Student: The target is a desulfoferrodoxin N-terminal domain-containing protein from Gammaproteobacteria.

Target sequence: MNEDKLIKIDFEVSSGYPAGKKIYYKCTVCGDVIFSLPEHFAECSCQNITVDRAGGRLSVEKKDCLEVYKKR

Starting antibody, numbered sequentially along each chain: VH: EVQLVESGGGLVQPGGSLRLSCAASGFNIIKHPLHWVRQAPGKGLEWVASISVFVGRTSYADSVKGRFTISADTSKNTAYLQMNSLRAEDTAVYYCARPIRDKGDVSYRPTRAFAYWGQGTLVTVSS VL: DIQMTQSPSSLSASVGDRVTITCRASQSIYDDLAWYQQKPGKAPKLLIYSASTLQSGVPSRFSGSRSGTDFTLTISSLQPEDFATYYCQQYASNFFTFGQGTKVEIK

Predicted starting complex, target first:
């Protein structure tokens, strides 16, 4: 699974963040990569990026420190 | 080479105060949360407090809430535990700990298992 | 609060024995469980995280498994250096909790 290549994709924040079974978020502060659709809850080590499946949403403290990747 | 070095432990009377330090090297404390875990003599491990420096988030065990304050100084790459209103049951070895960084792995939940520990500093609260 | 019930509190075993230690969570914690080894006068050492993932540098005789809210640490062939106290820890919530520990004594 983690041997798959992730490709950085562009997006407009005003249009909402992409999410899906091939979409991943990278925090450029701590370098962690997390899944966009976690089973329960996911957050990066520095807690800049949090995904709460129960609330169905992404929370980002510093938006310019988030990159979006797609799994090929 | 991640290292964590605790200091500031000692003998203190009930009701007194101490400040513990956790000096970190080999990583930037902005990038990883830091935790305090204590162990009373002959007893098990108890989590005490956590700080995530980048977002400024702190959390505390109920046993210490209102008496202990965790903080950090990024210029010194050091976390602190201010302990006030100390009680005999606060007697313990205090460890500073940091989670594992799971390189290249993707999970629905970041691993918060403590891979890195200091050697601890002893706090003794007695009359 | 998530309670971790660890058993047994102590055990004695011979070199070469298969040893199992269990932890039960009071509610679902998914795979958010770690196992630690602690020797007297030393800091804990991480053995296993995510219920079953072996930490780098840990001997392959250590393994972890999950069945629902029941978690097991197994030492397939006990060695003299495995004399220690073992702790489980949940990290599913913002309030981490440890089991009370299992002391393993070598006969």
């Amino acid at each position: 699974m983690n041997e798959d290549k992730l490709i950085k994709i562009d997006f407009e924040v005003s249009s909402g963040y992409p999410a899906g079974k091939k979409i991943y978020y990278k925090c450029t502060v701590c370098g962690d990569v997390i899944f966009s659709l976690p089973e329960h809850f996911a957050e990066c080590s520095c807690q800049n990026i949090t995904v709460d499946r129960a609330g169905g949403r992404l929370s980002v403290e510093k938006k310019d420190c988030l990159e979006v990747y797609k799994k090929r | 080479e991640v290292q964590l070095v605790e200091s500031g432990g000692g003998l203190v009377q009930p009701g007194g105060s101490l400040r513990l330090s956790c000096a970190a090297s080999g990583f930037n404390i902005i990038k990883h949360p830091l935790h305090w875990v204590r162990q009373a003599p002959g007893k098990g491990l108890e989590w005490v407090a956590s700080i995530s420096v980048f977002v400024g988030r702190t959390s505390y065990a109920d046993s210490v809430k209102g008496r202990f304050t965790i903080s950090a100084d990024t210029s010194k790459n050091t976390a602190y535990l201010q302990m006030n209103s100390l009680r005999a049951e606060d007697t313990a070895v205090y460890y500073c700990a940091r989670p594992i960084r799971d390189k290249g792995d993707v999970s629905y939940r970041p691993t918060r298992a403590f891979a890195y520990w200091g050697q601890g500093t002893l706090v003794t609260v007695s009359s | 609060d998530i309670q971790m019930t660890q058993s047994p509190s102590s055990l004695s075993a011979s070199v070469g024995d298969r040893v199992t230690i269990t932890c039960r969570a009071s509610q679902s914690i998914y795979d958010d469980l770690a196992w630690y080894q602690q020797k007297p006068g030393k800091a804990p050492k991480l053995l296993i995280y995510s219920a079953s993932t072996l930490q780098s540098g840990v001997p392959s005789r250590f393994s972890g498994s999950r069945s629902g809210t029941d978690f097991t640490l197994t030492i397939s062939s006990l060695q003299p250096e495995d004399f220690a106290t073992y702790y489980c820890q949940q990290y599913a919530s913002n309030f981490f909790t440890f089991g009370q520990g299992t002391k393993v004594e070598i006969k």

Tutor: All structures and effects on binding here are a model's predictions, not measurements.

Student: What happens in round one, with heavy-chain R57V and Y108H?

Tutor: The pair is predicted to bind more weakly, so the starting design remains the parent sequence. Arg57 in CDR-H2 hydrogen-bonds to the target's Gln47, which valine's side chain cannot do, while Tyr108 in CDR-H3 only grazes target Ala42. The variant cannot be placed reliably, leaving its contacts unknown.

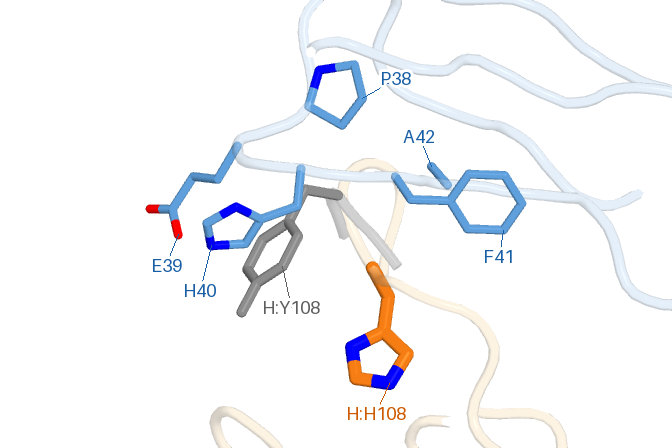
Heavy-chain Y108H near target Phe41 and Ala42, with the old side chain gray, the new orange and target residues blue. Dashes in these pictures mark polar contacts in a single prediction; the description keeps to bonds found in a majority of the models.

Student: What about light-chain D32F?

Tutor: It scores above the parent sequence and takes its place. Neither aspartate nor phenylalanine at this CDR-L1 position touches the target consistently, so the contacts don't explain the gain.

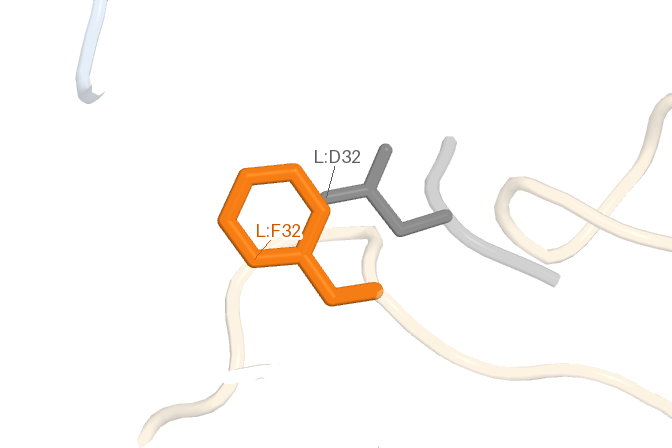
Light-chain D32F, with no target residue close enough to draw.

Student: And heavy-chain D105L with light-chain Y30T?

Tutor: The modelled interface deteriorates, and both are dropped. Position 105 in CDR-H3 only skims the target either way. Light-chain Tyr30 rests against target His40, a contact the smaller threonine loses, which may account for the decline.

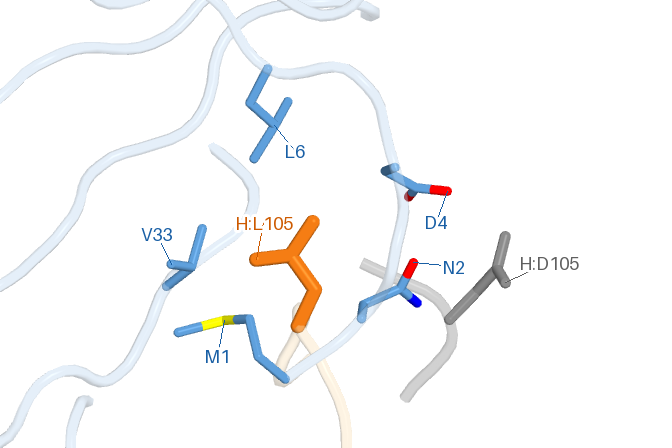
Heavy-chain D105L near target Met1 and Val33, with the old binder overlaid on the new pose.

Student: What do heavy-chain S107I and light-chain A92Y do?

Tutor: They are predicted to boost binding, and both join the parent sequence. Ser107 lies against target Tyr24 and Ile34; Ile107 meets Asp32 and Ile34 and forms backbone hydrogen bonds with Val33 and Phe35. Isoleucine favors extended backbones, so it may help CDR-H3 pair with this target strand. Heavy-chain Val106 and Tyr108 also gain contacts there. In CDR-L3, Tyr92 reaches target Phe41, where alanine has no steady contact. Either replacement could be responsible.

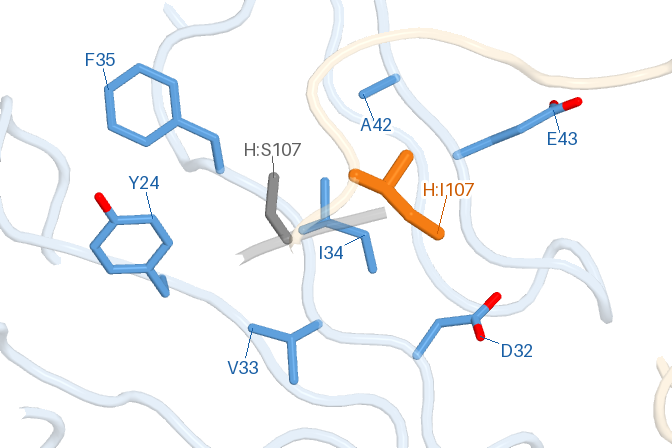
Heavy-chain S107I beside target Asp32, Val33, Ile34 and Phe35.

Student: How about heavy-chain I107G and R112L?

Tutor: This variant is far less likely to bind, by the model, and is discarded. Glycine, flexible and without a side chain, loses the strand pairing and close packing. Leucine loses Arg112's salt bridge to target Glu43 and its contact with Phe41. Heavy-chain Tyr108 and light-chain Tyr92 lose their packing too, suggesting that the whole patch loosens.

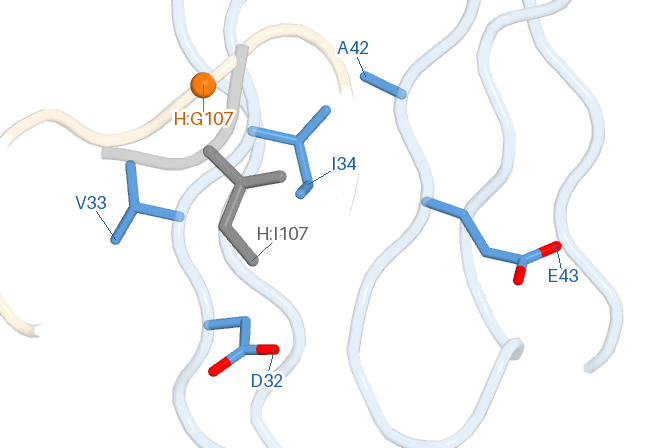
Heavy-chain I107G near target Asp32, Val33 and Ile34.

Student: What does reversing a charge with heavy-chain R109D do?

Tutor: It scores about level with the parent sequence, which stays. Both residues only brush target Phe41 and Ala42, and aspartate also brushes Glu43, so charge here seems to matter little.

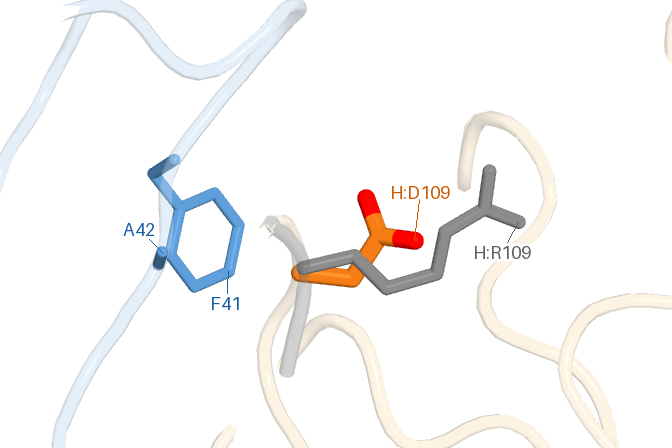
Heavy-chain R109D near target Phe41 and Ala42.

Student: And heavy-chain Y108E?

Tutor: Predicted binding is essentially unchanged, so Tyr108 stays. Glutamate also lies against target Phe35, suggesting that this contact needs no aromatic ring.

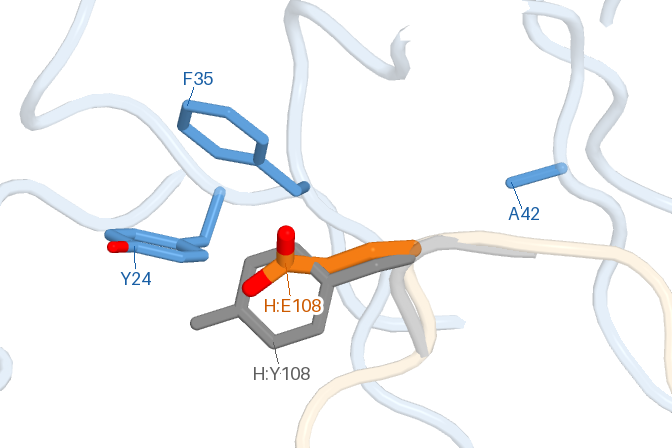
Heavy-chain Y108E beside target Tyr24, Phe35 and Ala42.

Student: What about heavy-chain R57E?

Tutor: It is predicted to diminish binding sharply and is rejected. Arginine donates a hydrogen bond to target Gln47, whereas glutamate is shorter and oppositely charged. The variant's placement is too uncertain to read contacts from, but this single replacement points to Arg57 as important.

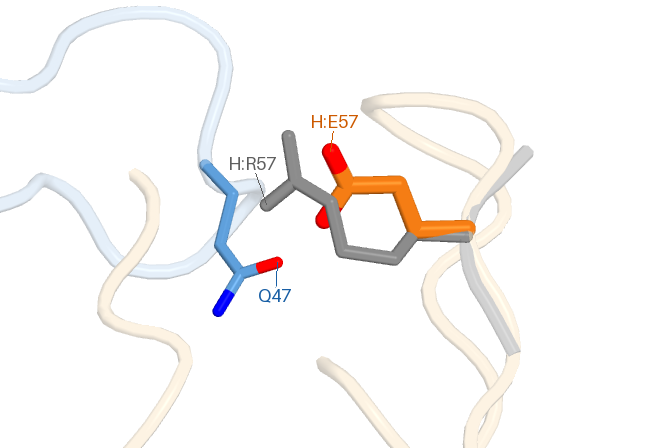
Heavy-chain R57E near target Gln47, with the variant overlaid on the earlier design's pose.

Student: How does heavy-chain D105T fare?

Tutor: It makes little predicted difference and is not kept. Aspartate grazes target Met1 and Val33, and threonine only Val33, so there is little to lose.

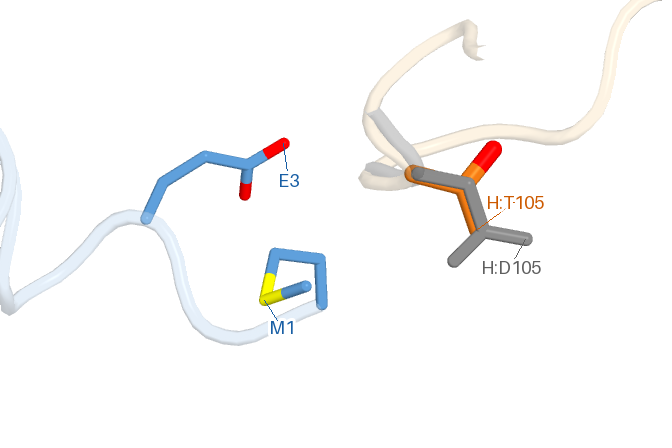
Heavy-chain D105T near target Met1 and Glu3.

Student: And light-chain Y92F?

Tutor: The modelled interface holds steady, and the parent sequence keeps tyrosine. Both rings sit against target Phe41, so the hydroxyl appears dispensable.

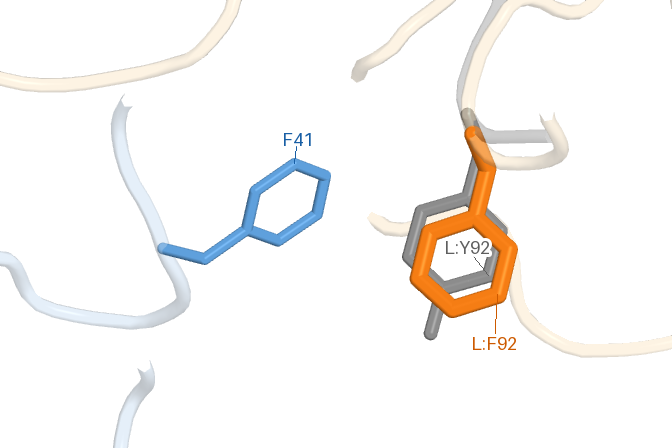
Light-chain Y92F beside target Phe41.

Student: What comes of heavy-chain R101K and R112Y?

Tutor: Together they score below the parent sequence and are dropped. Lys101 keeps arginine's salt bridge to target Asp32 and hydrogen-bonds to the Cys30 backbone. Tyr112 trades the salt bridge with target Glu43 for a hydrogen bond, and both it and light-chain Tyr92 lose contact with Phe41. Heavy-chain Arg57 picks up Glu43, apparently without compensating. The contacts suggest that position 112 is the costlier change.

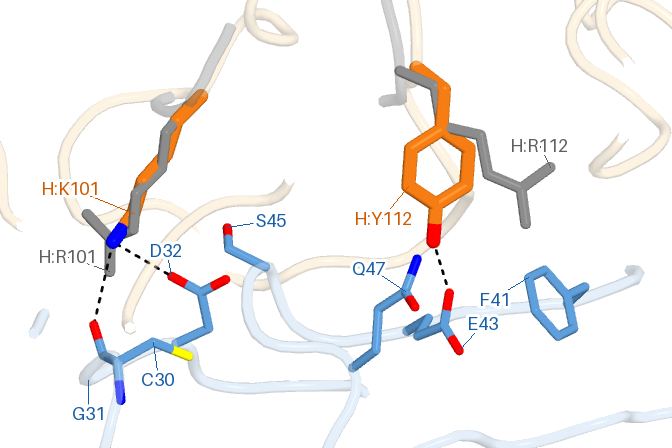
Heavy-chain R101K and R112Y near target Cys30, Asp32, Phe41 and Glu43.

Student: What about heavy-chain F54Y with R57E?

Tutor: The model predicts weaker binding, so neither is kept. Tyr54 in CDR-H2 retains phenylalanine's contacts with target Val29, Cys46, Asn48 and Lys62. Glu57 loses the hydrogen bond to target Gln47 and sits near Glu61. Repulsion between the negative charges is plausible, and fits R57E's result alone.

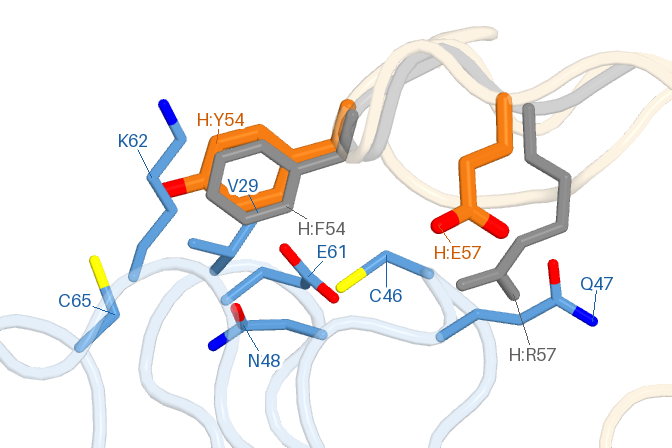
Heavy-chain F54Y and R57E near target Cys46, Gln47 and Glu61.

Student: And heavy-chain P33H with V106L?

Tutor: The modelled interface deteriorates, and the parent sequence stands. In CDR-H1, Pro33 only grazes target Ser45, while histidine reaches Gln47. However, Leu106 loses all of valine's packing against target Met1, Tyr24, Val33 and Phe35. Leucine is longer and branches farther from the backbone, so it may fit poorly, though this round cannot separate the two effects.

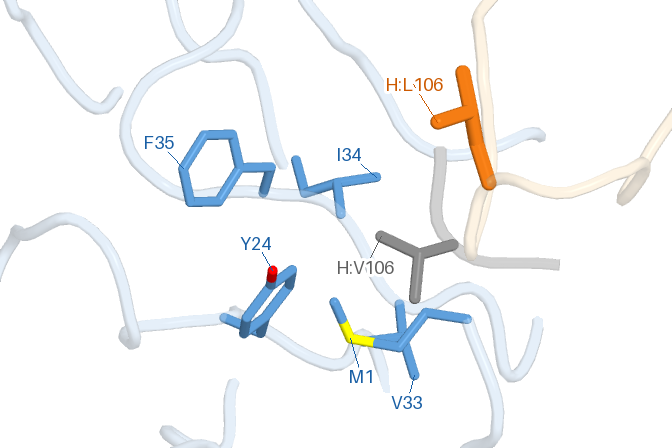
Heavy-chain V106L near target Met1, Tyr24, Val33 and Phe35.

Student: What do heavy-chain P33I and S52A do?

Tutor: This design is predicted to bind more tightly and becomes the parent sequence. Ile33 settles against target Gln47. Ala52 in CDR-H2 still touches that glutamine but gives up serine's hydrogen bond, and heavy-chain Val55 loses contact with it. The new nonpolar packing may outweigh those losses, but neither replacement can take sole credit.

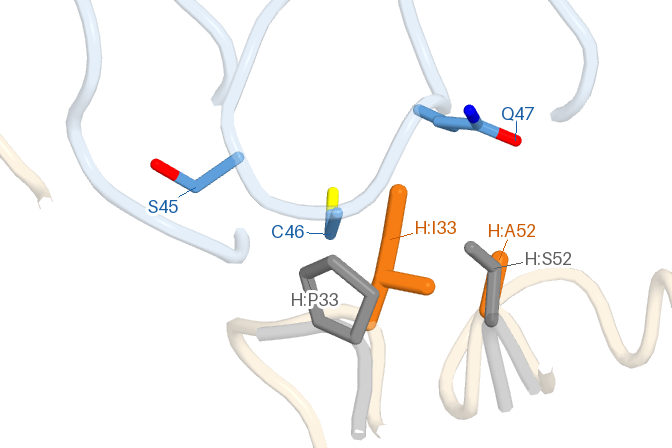
Heavy-chain P33I and S52A beside target Ser45, Cys46 and Gln47.

Student: How about heavy-chain K31A and F54H?

Tutor: They score much like the parent sequence and are left out. Ala31 in CDR-H1 still touches target Cys30 but loses a backbone hydrogen bond to Cys46. His54 keeps phenylalanine's contacts and adds target Cys65, while light-chain Asn94 gains a hydrogen bond to Gln47. Gains and losses may cancel.

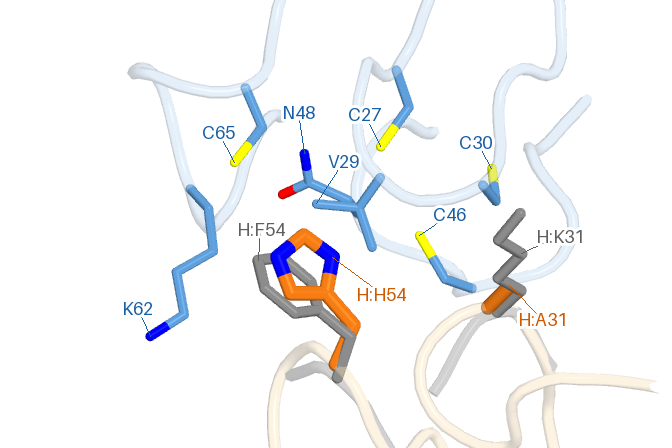
Heavy-chain K31A and F54H near target Val29, Cys30, Cys46 and Cys65.

Student: And heavy-chain I33L?

Tutor: Predicted binding hardly moves, so Ile33 stays. Leucine touches target Cys46 as well as Gln47, and light-chain Asn94 hydrogen-bonds to Gln47, but heavy-chain Ala52 loses its contact there. Either aliphatic shape seems acceptable.

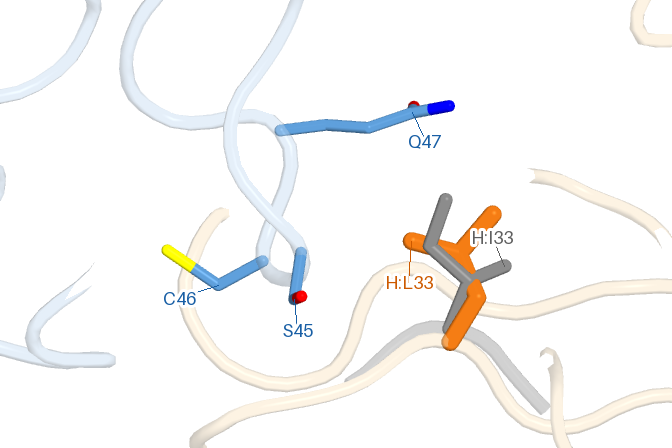
Heavy-chain I33L beside target Cys46 and Gln47.

Student: What about heavy-chain I30L?

Tutor: The model finds no real difference, and it is not adopted. Both side chains in CDR-H1 merely skim target Val29 and Cys46, so their shape probably matters little.

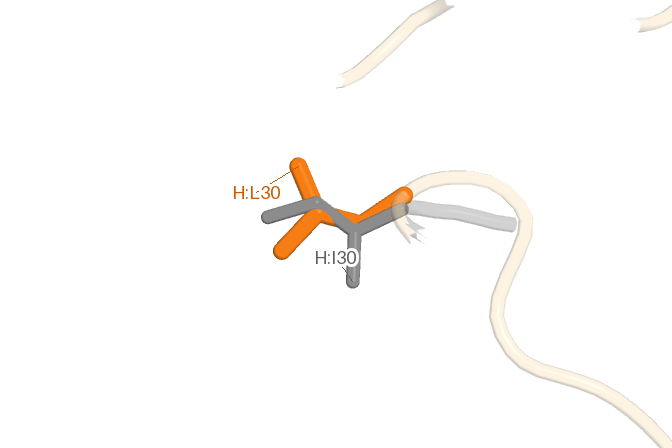
Heavy-chain I30L, with no target residue close enough to draw.

Student: And heavy-chain D105I?

Tutor: It scores about the same, leaving the parent sequence intact. Like aspartate, isoleucine only brushes target Val33, so its hydrophobic surface apparently goes unused.

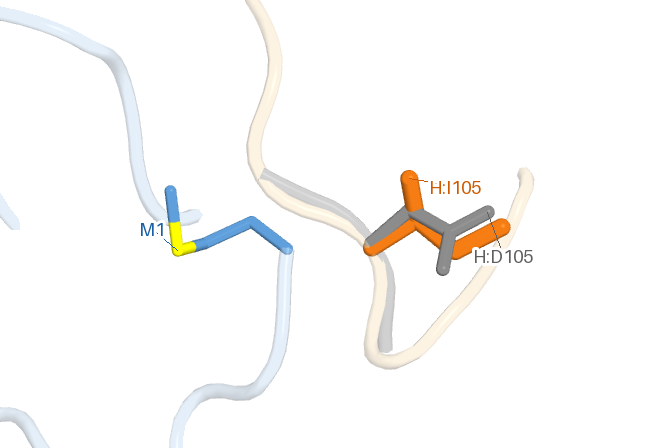
Heavy-chain D105I near target Met1.

Student: Which design is best overall?

Tutor: The one carrying heavy-chain P33I, S52A and S107I with light-chain D32F and A92Y. It scores far above the start, with a confidently modelled interface.

Its sequence: VH: EVQLVESGGGLVQPGGSLRLSCAASGFNIIKHILHWVRQAPGKGLEWVASIAVFVGRTSYADSVKGRFTISADTSKNTAYLQMNSLRAEDTAVYYCARPIRDKGDVIYRPTRAFAYWGQGTLVTVSS VL: DIQMTQSPSSLSASVGDRVTITCRASQSIYDFLAWYQQKPGKAPKLLIYSASTLQSGVPSRFSGSRSGTDFTLTISSLQPEDFATYYCQQYYSNFFTFGQGTKVEIK

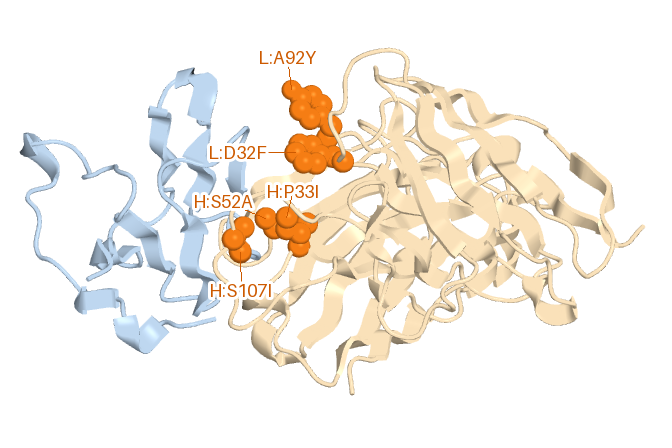
The final complex, target pale blue and binder pale orange, with side chains that differ from the start as orange spheres.

Student: What does this target want from a binder?

Tutor: The predictions favor a CDR-H3 that pairs with the target strand from Asp32 to Phe35, using beta-branched heavy-chain Val106 and Ile107. They favor positive charges facing the target's acids: heavy-chain Arg57 at Glu61 and Gln47, Arg101 at Asp32, and Arg112 at Glu43.

Light-chain aromatics at 30, 32 and 92 cover target His40 and Phe41, with Phe32 touching both in the final model. Heavy-chain position 54 accommodates a ring against target Val29, Cys46, Asn48 and Lys62, while isoleucine or leucine at 33, alongside Ala52, suits Gln47. Heavy-chain positions 30, 105, 108 and 109 look tolerant.

The predictions argue most directly against glutamate at heavy-chain 57. From paired replacements, they also caution against losing heavy-chain Arg112, placing leucine at 106 or glycine at 107, and shrinking light-chain Tyr30.